Engineer: The surface our binder covers is an exposed strand and its flanking helices on a bacterial potassium uptake protein.

The target sequence is: MDRSYAVFGLGEFGRSVSYELMEIGADVLAVDKNENKITAIADDVTMAISIDALNEMAYEKLGLNNMDGVVVSMSGNLSASIMAIIAAKDAGVPLVIAKASDDTQRTIFKKVGADRVVIPERDGAVRTAHNLVAKNFLDYIELSDKISIIEINVKDEWLHKPLAELNLRSKYGLNVIAIRRNNDLQTDIGPNLTFDKGDTILVVTDKHDLGL

The starting minibinder, 94 residues long, is: LRSPSDIPLRALRESPATPANSRAPFFGATPLRQLDFVVDESGERFSLELGKKGDRYNYVISSPLLVMYKPNAADTEDEVLELGAEQIRRVARN

The predicted pose of the binder on its target:
Amino acid sequence: MDRSYAVFGLGEFGRSVSYELMEIGADVLAVDKNENKITAIADDVTMAISIDALNEMAYEKLGLNNMDGVVVSMSGNLSASIMAIIAAKDAGVPLVIAKASDDTQRTIFKKVGADRVVIPERDGAVRTAHNLVAKNFLDYIELSDKISIIEINVKDEWLHKPLAELNLRSKYGLNVIAIRRNNDLQTDIGPNLTFDKGDTILVVTDKHDLGL
Amino acid sequence: LRSPSDIPLRALRESPATPANSRAPFFGATPLRQLDFVVDESGERFSLELGKKGDRYNYVISSPLLVMYKPNAADTEDEVLELGAEQIRRVARN
Repeated sequence: MDRSYAVFGLGEFGRSVSYELMEIGADVLAVDKNENKITAIADDVTMAISIDALNEMAYEKLGLNNMDGVVVSMSGNLSASIMAIIAAKDAGVPLVIAKASDDTQRTIFKKVGADRVVIPERDGAVRTAHNLVAKNFLDYIELSDKISIIEINVKDEWLHKPLAELNLRSKYGLNVIAIRRNNDLQTDIGPNLTFDKGDTILVVTDKHDLGL
Repeated sequence: LRSPSDIPLRALRESPATPANSRAPFFGATPLRQLDFVVDESGERFSLELGKKGDRYNYVISSPLLVMYKPNAADTEDEVLELGAEQIRRVARN
């Protein structure tokens, strides 16, 4: 089922969201005031539109009432971001996601109507810091303030032993949800599963420092 | 009450588009036709430029408020003209 989305602001985040939405099979209106950014993405989206993001009348011309969602990715321009969020909410868009630069902008965007707010640079920095201090972390996904999904290398001492014998949950607080073997991610996790060298596991954990 | 198909749209002028007078080269397209429209109710003016890239046709809609580019819109020139005019009506319905 095809869905339609508008993406305001075609910096790195907005372009990336636009490309991924097209890959998923959605229709995308890519919007920016800079015509060079429009030209760069023009053949890769459903429609590319240049407007002055501070001109209220321009937003009325975009048909936002037909959108299933809007992404506002103009965090360097607070006024434009606020106007786009309000225009989308006034048009009845069911999901408005805004990119913020910091918690102050997050608070403002939520108050003016954004359903969700992301701070990609901070989220990436948190992920990077965890990877730097952990010897075996390959990836990190925060699910809540306390719970994360982490991809880690299997330890040499775990090799060739059944999962049931390793007691990873009780000993390390690791709830194994998937294994990656030969670049193939598998979710069929049973008690007889054994690890080979080079395997990684995805685990759910409430610990931020696993000492692994 | 108001649908895009119901917006009266009148063509004012049509001319051959050329690389010197068009946005098509800006988008890597070969310019074909350029039409100027007015919306009878509001007097709002739009330029519709038709172009071709490869085997597919595209359009550019321009007004004081926006520039709108639609890649790979149609397989024929008549179809892309019709789609471009309909898109102008959608923009104009406000």

How do they meet?

Analyst: All structures and outcomes here are computed predictions, untested by experiment. Binder V67 and Y69 form backbone hydrogen bonds with target S50 and A48, pairing strand with strand. On one flank, binder R23 and K53 form salt bridges with target E35 and D43. On the other, binder E44 pairs with target K61.

Engineer: Call the best design so far the parent sequence. How does a mutant with E44I and L65M compare?

Analyst: Predicted binding is weaker. In a binder loop, M65 keeps leucine's contacts with target M57 and K61, adds target A58, and makes a backbone hydrogen bond with target D52. But I44 cannot form the salt bridge to target K61, a loss that may outweigh those gains.

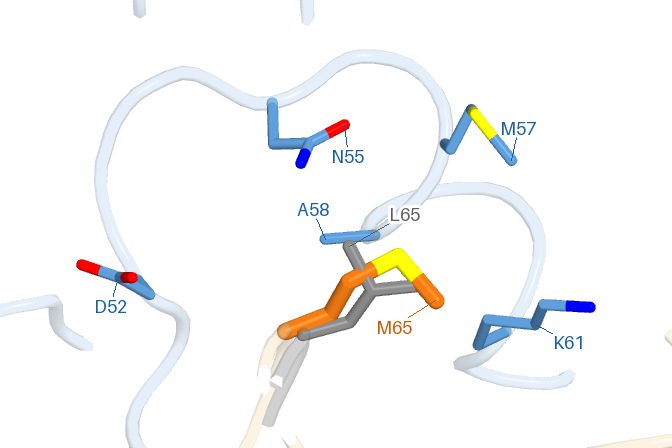
L65M beside target D52, M57, A58 and K61, with the old side chain gray, the new one orange and target residues blue. Throughout, dashed lines are the polar contacts of just the one model drawn; the discussion ignores those that don't recur across predictions.

Engineer: What about L65N, Y69W, K70Y and V91Y?

Analyst: Predicted affinity falls sharply. In the parent sequence, Y69 hydrogen-bonds to target D43 and K70 to the backbone of target T46, while L65 and V91 rest against target K61. The mutant cannot be placed reliably, so its contacts are unknown.

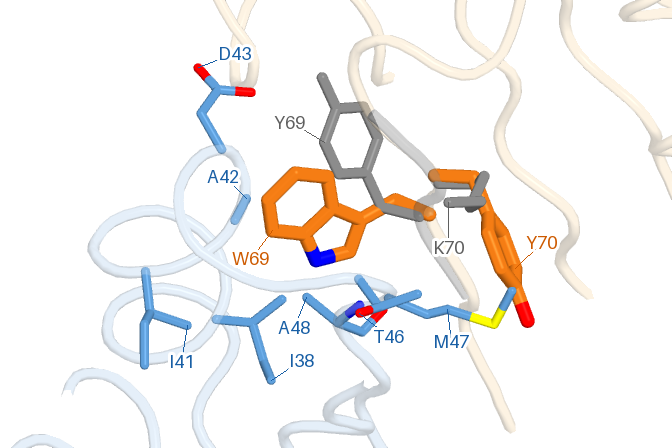
Y69W and K70Y, overlaid on the parent sequence's pose, near target D43, T46 and M47.

Engineer: And Y59I, L66I, P71F and R93S?

Analyst: This is expected to be a much weaker binder. Binder I66 sits more closely against target I49, I51 and K61, and binder F71 reaches target A42, but binder F27 and Y69 both lose that alanine. The larger ring may displace them, though the other changes could matter too: binder positions 59 and 93 lose faint contacts.

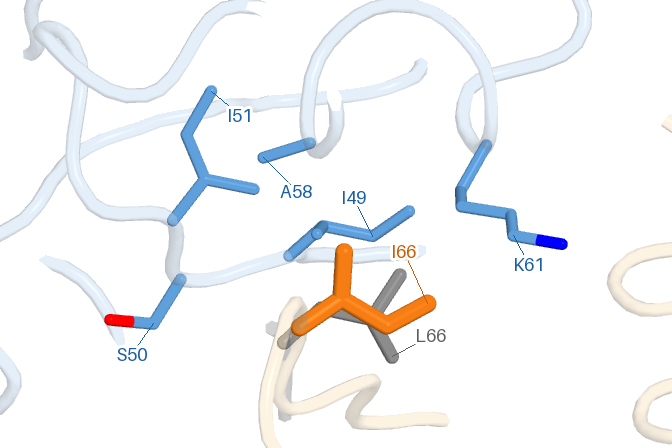
L66I among target I49, I51 and K61.

Engineer: What do S63D and L81R do?

Analyst: Predicted binding is about the same, so the parent sequence stays. Binder D63 gains a salt bridge to target K61 where serine had no lasting contact, and binder position 81 remains off the interface. An extra charge pair need not pay, perhaps because water competes for exposed charges.

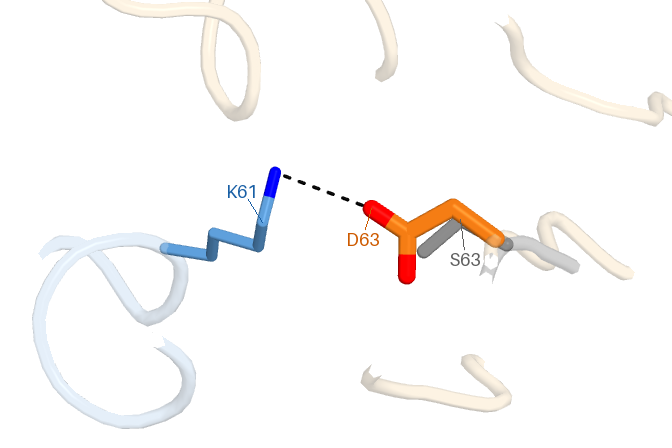
S63D beside target K61.

Engineer: How about L66S, Y69W, A92N and N94Q?

Analyst: Predicted binding is far weaker, with no trustworthy pose. Binder L66, A92 and N94 only graze the target in the parent sequence, whereas Y69 is central. Tryptophan is bulkier and lacks tyrosine's hydroxyl, making it a suspect in both mutants that carry it, but neither isolates it.

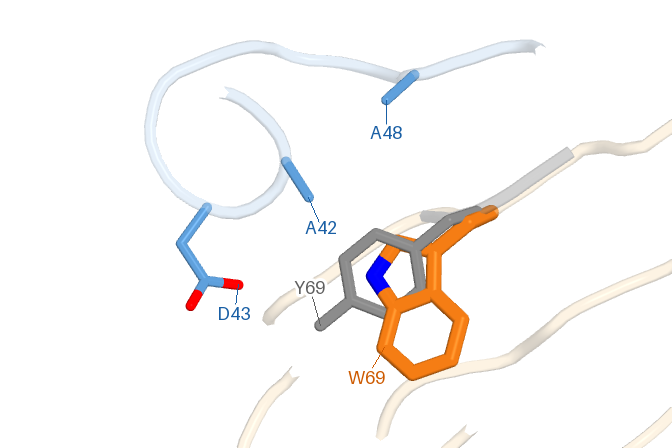
Y69W, overlaid on the parent sequence's pose, near target A42, D43 and A48.

Engineer: What happens with R23H, F26M, E44Q and L65D?

Analyst: Predicted affinity falls. Binder H23 and Q44 give up the salt bridges to target E35 and K61, while M26 keeps phenylalanine's contacts. Binder D65 makes its own bridge to target K61 but leaves target M57, and apparently does not compensate.

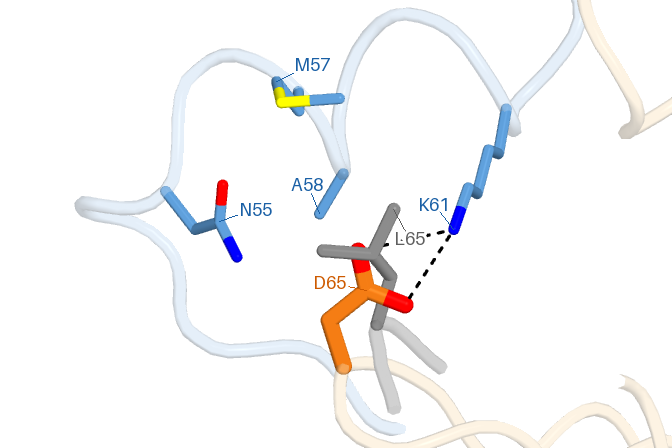
L65D near target M57, A58 and K61.

Engineer: And A24Q, F27Y, V60L and P64D?

Analyst: Predicted binding is much weaker. In the binder's first helix, Y27 keeps target I38 and T39 but loses target A42, and Q24 just brushes target E35. Binder Y69 loses its hydrogen bond to target D43. Binder positions 60 and 64 make no lasting contact, though replacing a loop proline could alter the fold.

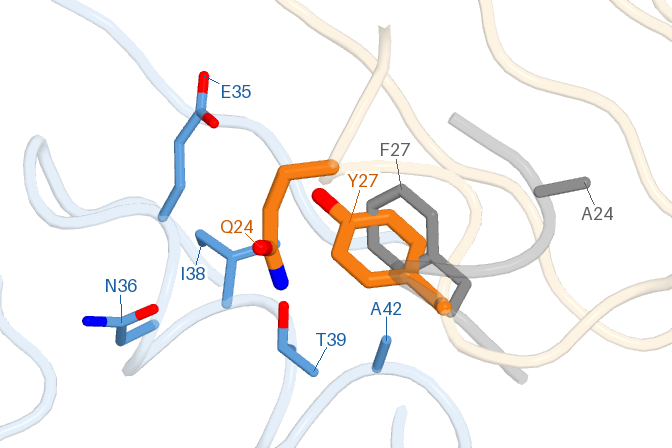
F27Y and A24Q near target E35, I38, T39 and A42.

Engineer: How do V67D, K70Y, A92E and N94K fare?

Analyst: Predicted affinity falls steeply, and no dependable pose emerges. Binder V67 pairs with target S50 in the parent sequence, and aspartate, a poor strand former, may unsettle that pairing. K70Y also replaces the lysine lying along target T46 and M47, while binder positions 92 and 94 start with only slight contacts. No single change can be blamed.

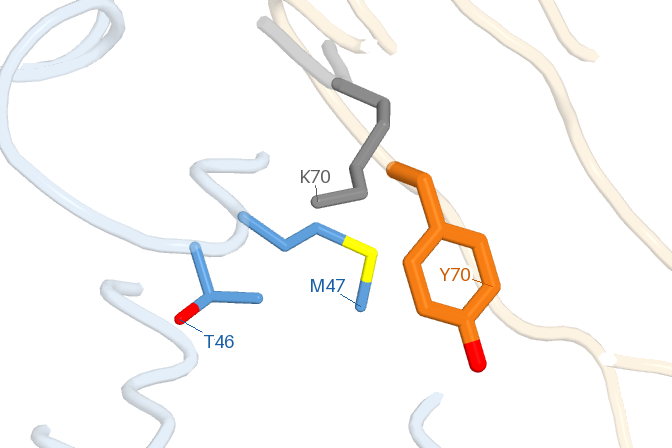
K70Y near target T46 and M47.

Engineer: What about F26K with F27Y?

Analyst: Predicted binding is stronger, and this becomes the parent sequence. Binder K26 trades a ring lying against target E35 and T39 for a salt bridge to E35. Binder Y27 hydrogen-bonds to target D43, while binder Y69 switches its hydrogen bond from target D43 to E35. A positive charge and hydroxyl donors plausibly suit this acidic helix. Since F27Y also appears in an earlier mutant with much weaker predicted binding, any benefit seems to depend on its company.

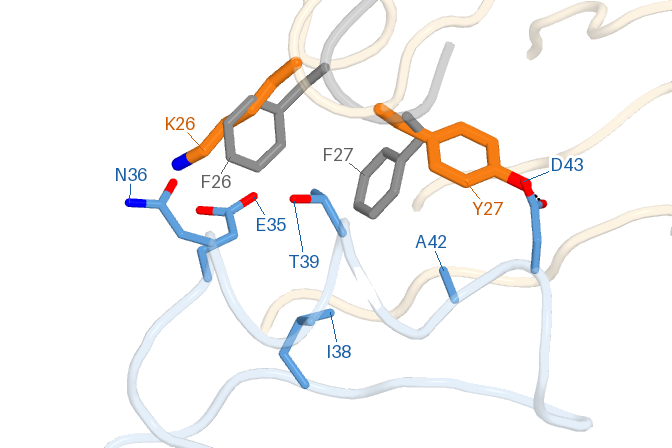
F27Y and F26K near target E35, T39, A42 and D43.

Engineer: What does adding S3D and D40E do?

Analyst: Predicted affinity is essentially unchanged, so neither is kept. Both lie in binder loops, with no lasting target contact before or after.

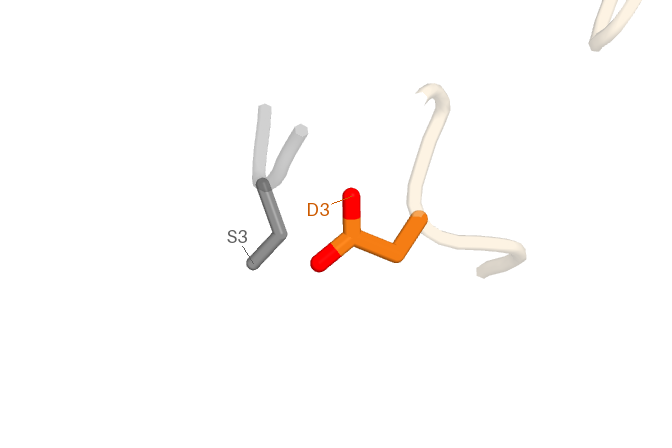
S3D, with the parent sequence overlaid on the mutant's pose and no target residue close enough to draw.

Engineer: And R13S, K26L, S47T and K70F?

Analyst: This mutant is expected to be a weaker binder. Binder L26 still touches target E35 but cannot pair with its charge. Binder F70 loses lysine's hydrogen bond to the backbone of target T46 and its contact with target M47, and binder Y27 lets go of target D43. These polar losses are the likely cause, since binder positions 13 and 47 stay off the interface.

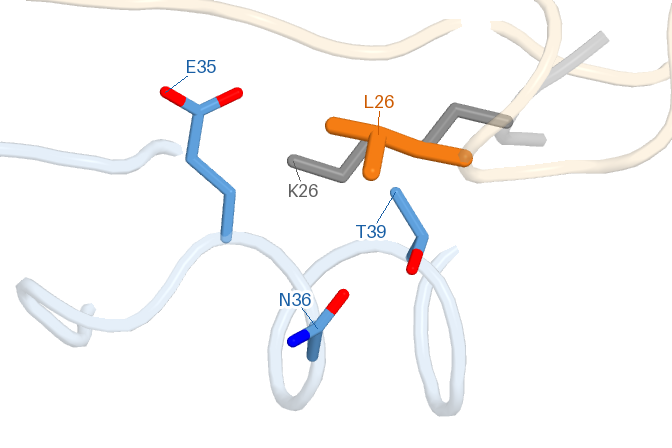
K26L near target E35, N36 and T39.

Engineer: How about S3D, A24Q, S47T and V60I?

Analyst: Predicted affinity rises, and all four changes join the parent sequence. Binder position 3 is in a loop, 24 in the first helix, and 47 and 60 in strands. None holds a contact with the target before or after, so the contacts do not explain the gain.

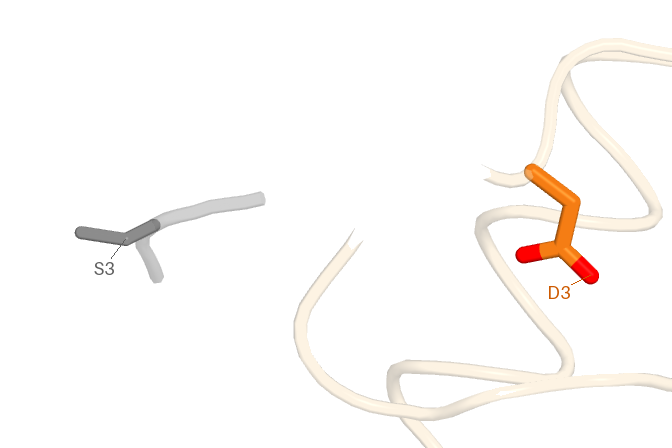
S3D, with the earlier binder overlaid on the mutant's pose and no target residue nearby.

Engineer: What happens with L12D and E41D?

Analyst: Predicted binding stays about level, and the parent sequence stands. Binder position 12, in a strand, and position 41, in a loop, remain outside the interface.

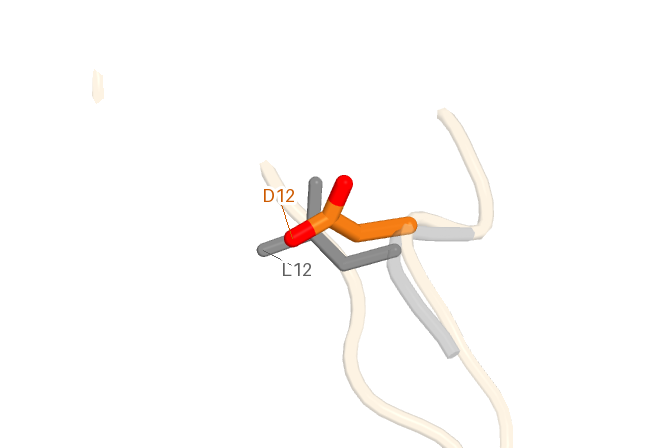
L12D, with no target residue close enough to draw.

Engineer: What about R23N, L66M, Y69R and V91W?

Analyst: Predicted affinity falls a long way. Binder N23 loses the salt bridge to target E35. Binder R69 forms one instead and keeps its backbone bond, but gives up tyrosine's contacts with target I38 and T39, while binder Y27 loses its hydrogen bond to target D43. Binder M66 nestles against target I49, I51, A58 and K61, and binder W91 adds a hydrogen bond to that lysine's backbone. These gains apparently cannot offset the disruption along the acidic helix.

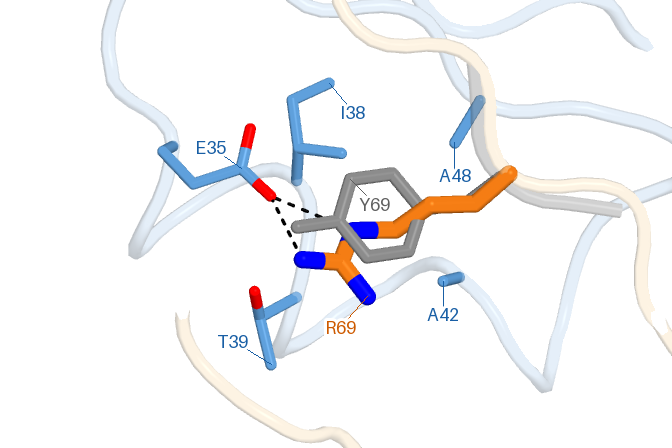
Y69R near target E35, I38, T39, A42 and A48.

Engineer: And R23K, E44H, L65I and M68W?

Analyst: Predicted binding is far weaker. Binder K23 and H44 only graze target E35 and K61, losing both salt bridges; lysine keeps the charge but may lack arginine's reach. Binder I65 slips off target K61, while W68 reaches it and retains target M47 and I49. Binder Y27 and Y69 also lose their hydrogen bonds to target D43 and E35. Losing polar contacts on both flanks probably accounts for the drop.

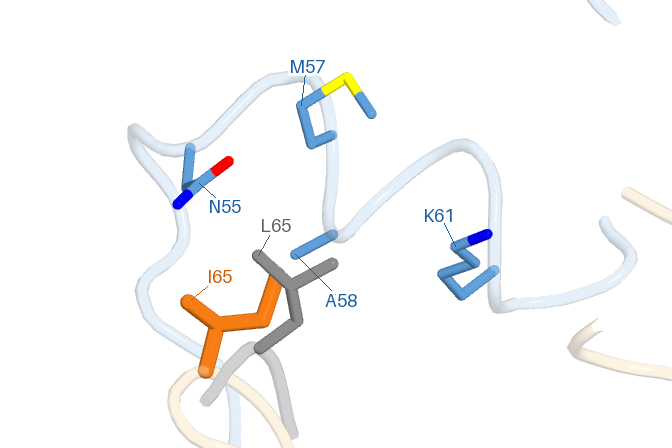
L65I near target M57, A58 and K61.

Engineer: Which design comes out best overall?

Analyst: The one carrying F26K and F27Y together with S3D, A24Q, S47T and V60I. It is expected to be a stronger binder than the start, and its interface is predicted with confidence.

Its sequence is: LRDPSDIPLRALRESPATPANSRQPKYGATPLRQLDFVVDESGERFTLELGKKGDRYNYIISSPLLVMYKPNAADTEDEVLELGAEQIRRVARN

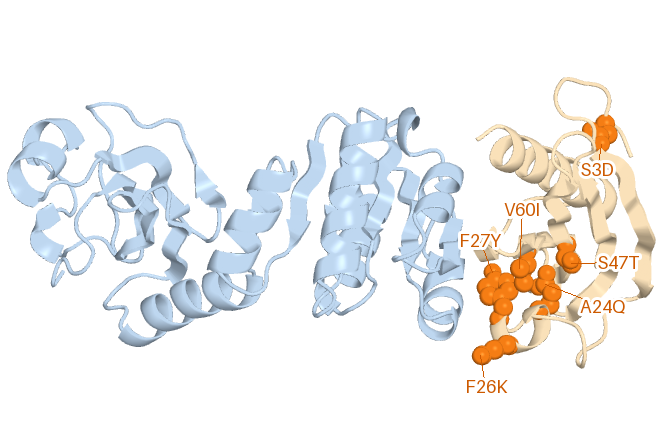
The final complex, with the target pale blue, the binder pale orange and side chains that differ from the start as orange spheres.

Engineer: So what does this target want from a binder?

Analyst: The predictions favor a paired strand at the center. Binder V67 and Y69 bond to the backbone of target S50 and A48, nonpolar binder M68 covers target M47 and I49, and binder K70 donates a hydrogen bond to the backbone of target T46.

Along the acidic helix, they favor positive charges and tyrosines: binder R23 and Y69 for target E35, and binder K53 and Y27 for target D43. Binder K26 arrives with Y27, though its salt bridge is not among the final design's main contacts. On the other flank, they favor an acid at binder position 44 for target K61, with nonpolar binder L65 and V91 alongside.

They disfavor giving up the salt bridges from binder R23 and E44, replacing binder Y69 with tryptophan or arginine, putting an aromatic ring at position 70, or placing aspartate in the pairing strand. These warnings are inferences, since every mutant combines changes, but added nonpolar contact repeatedly fails to rescue predicted binding when the polar anchors are lost.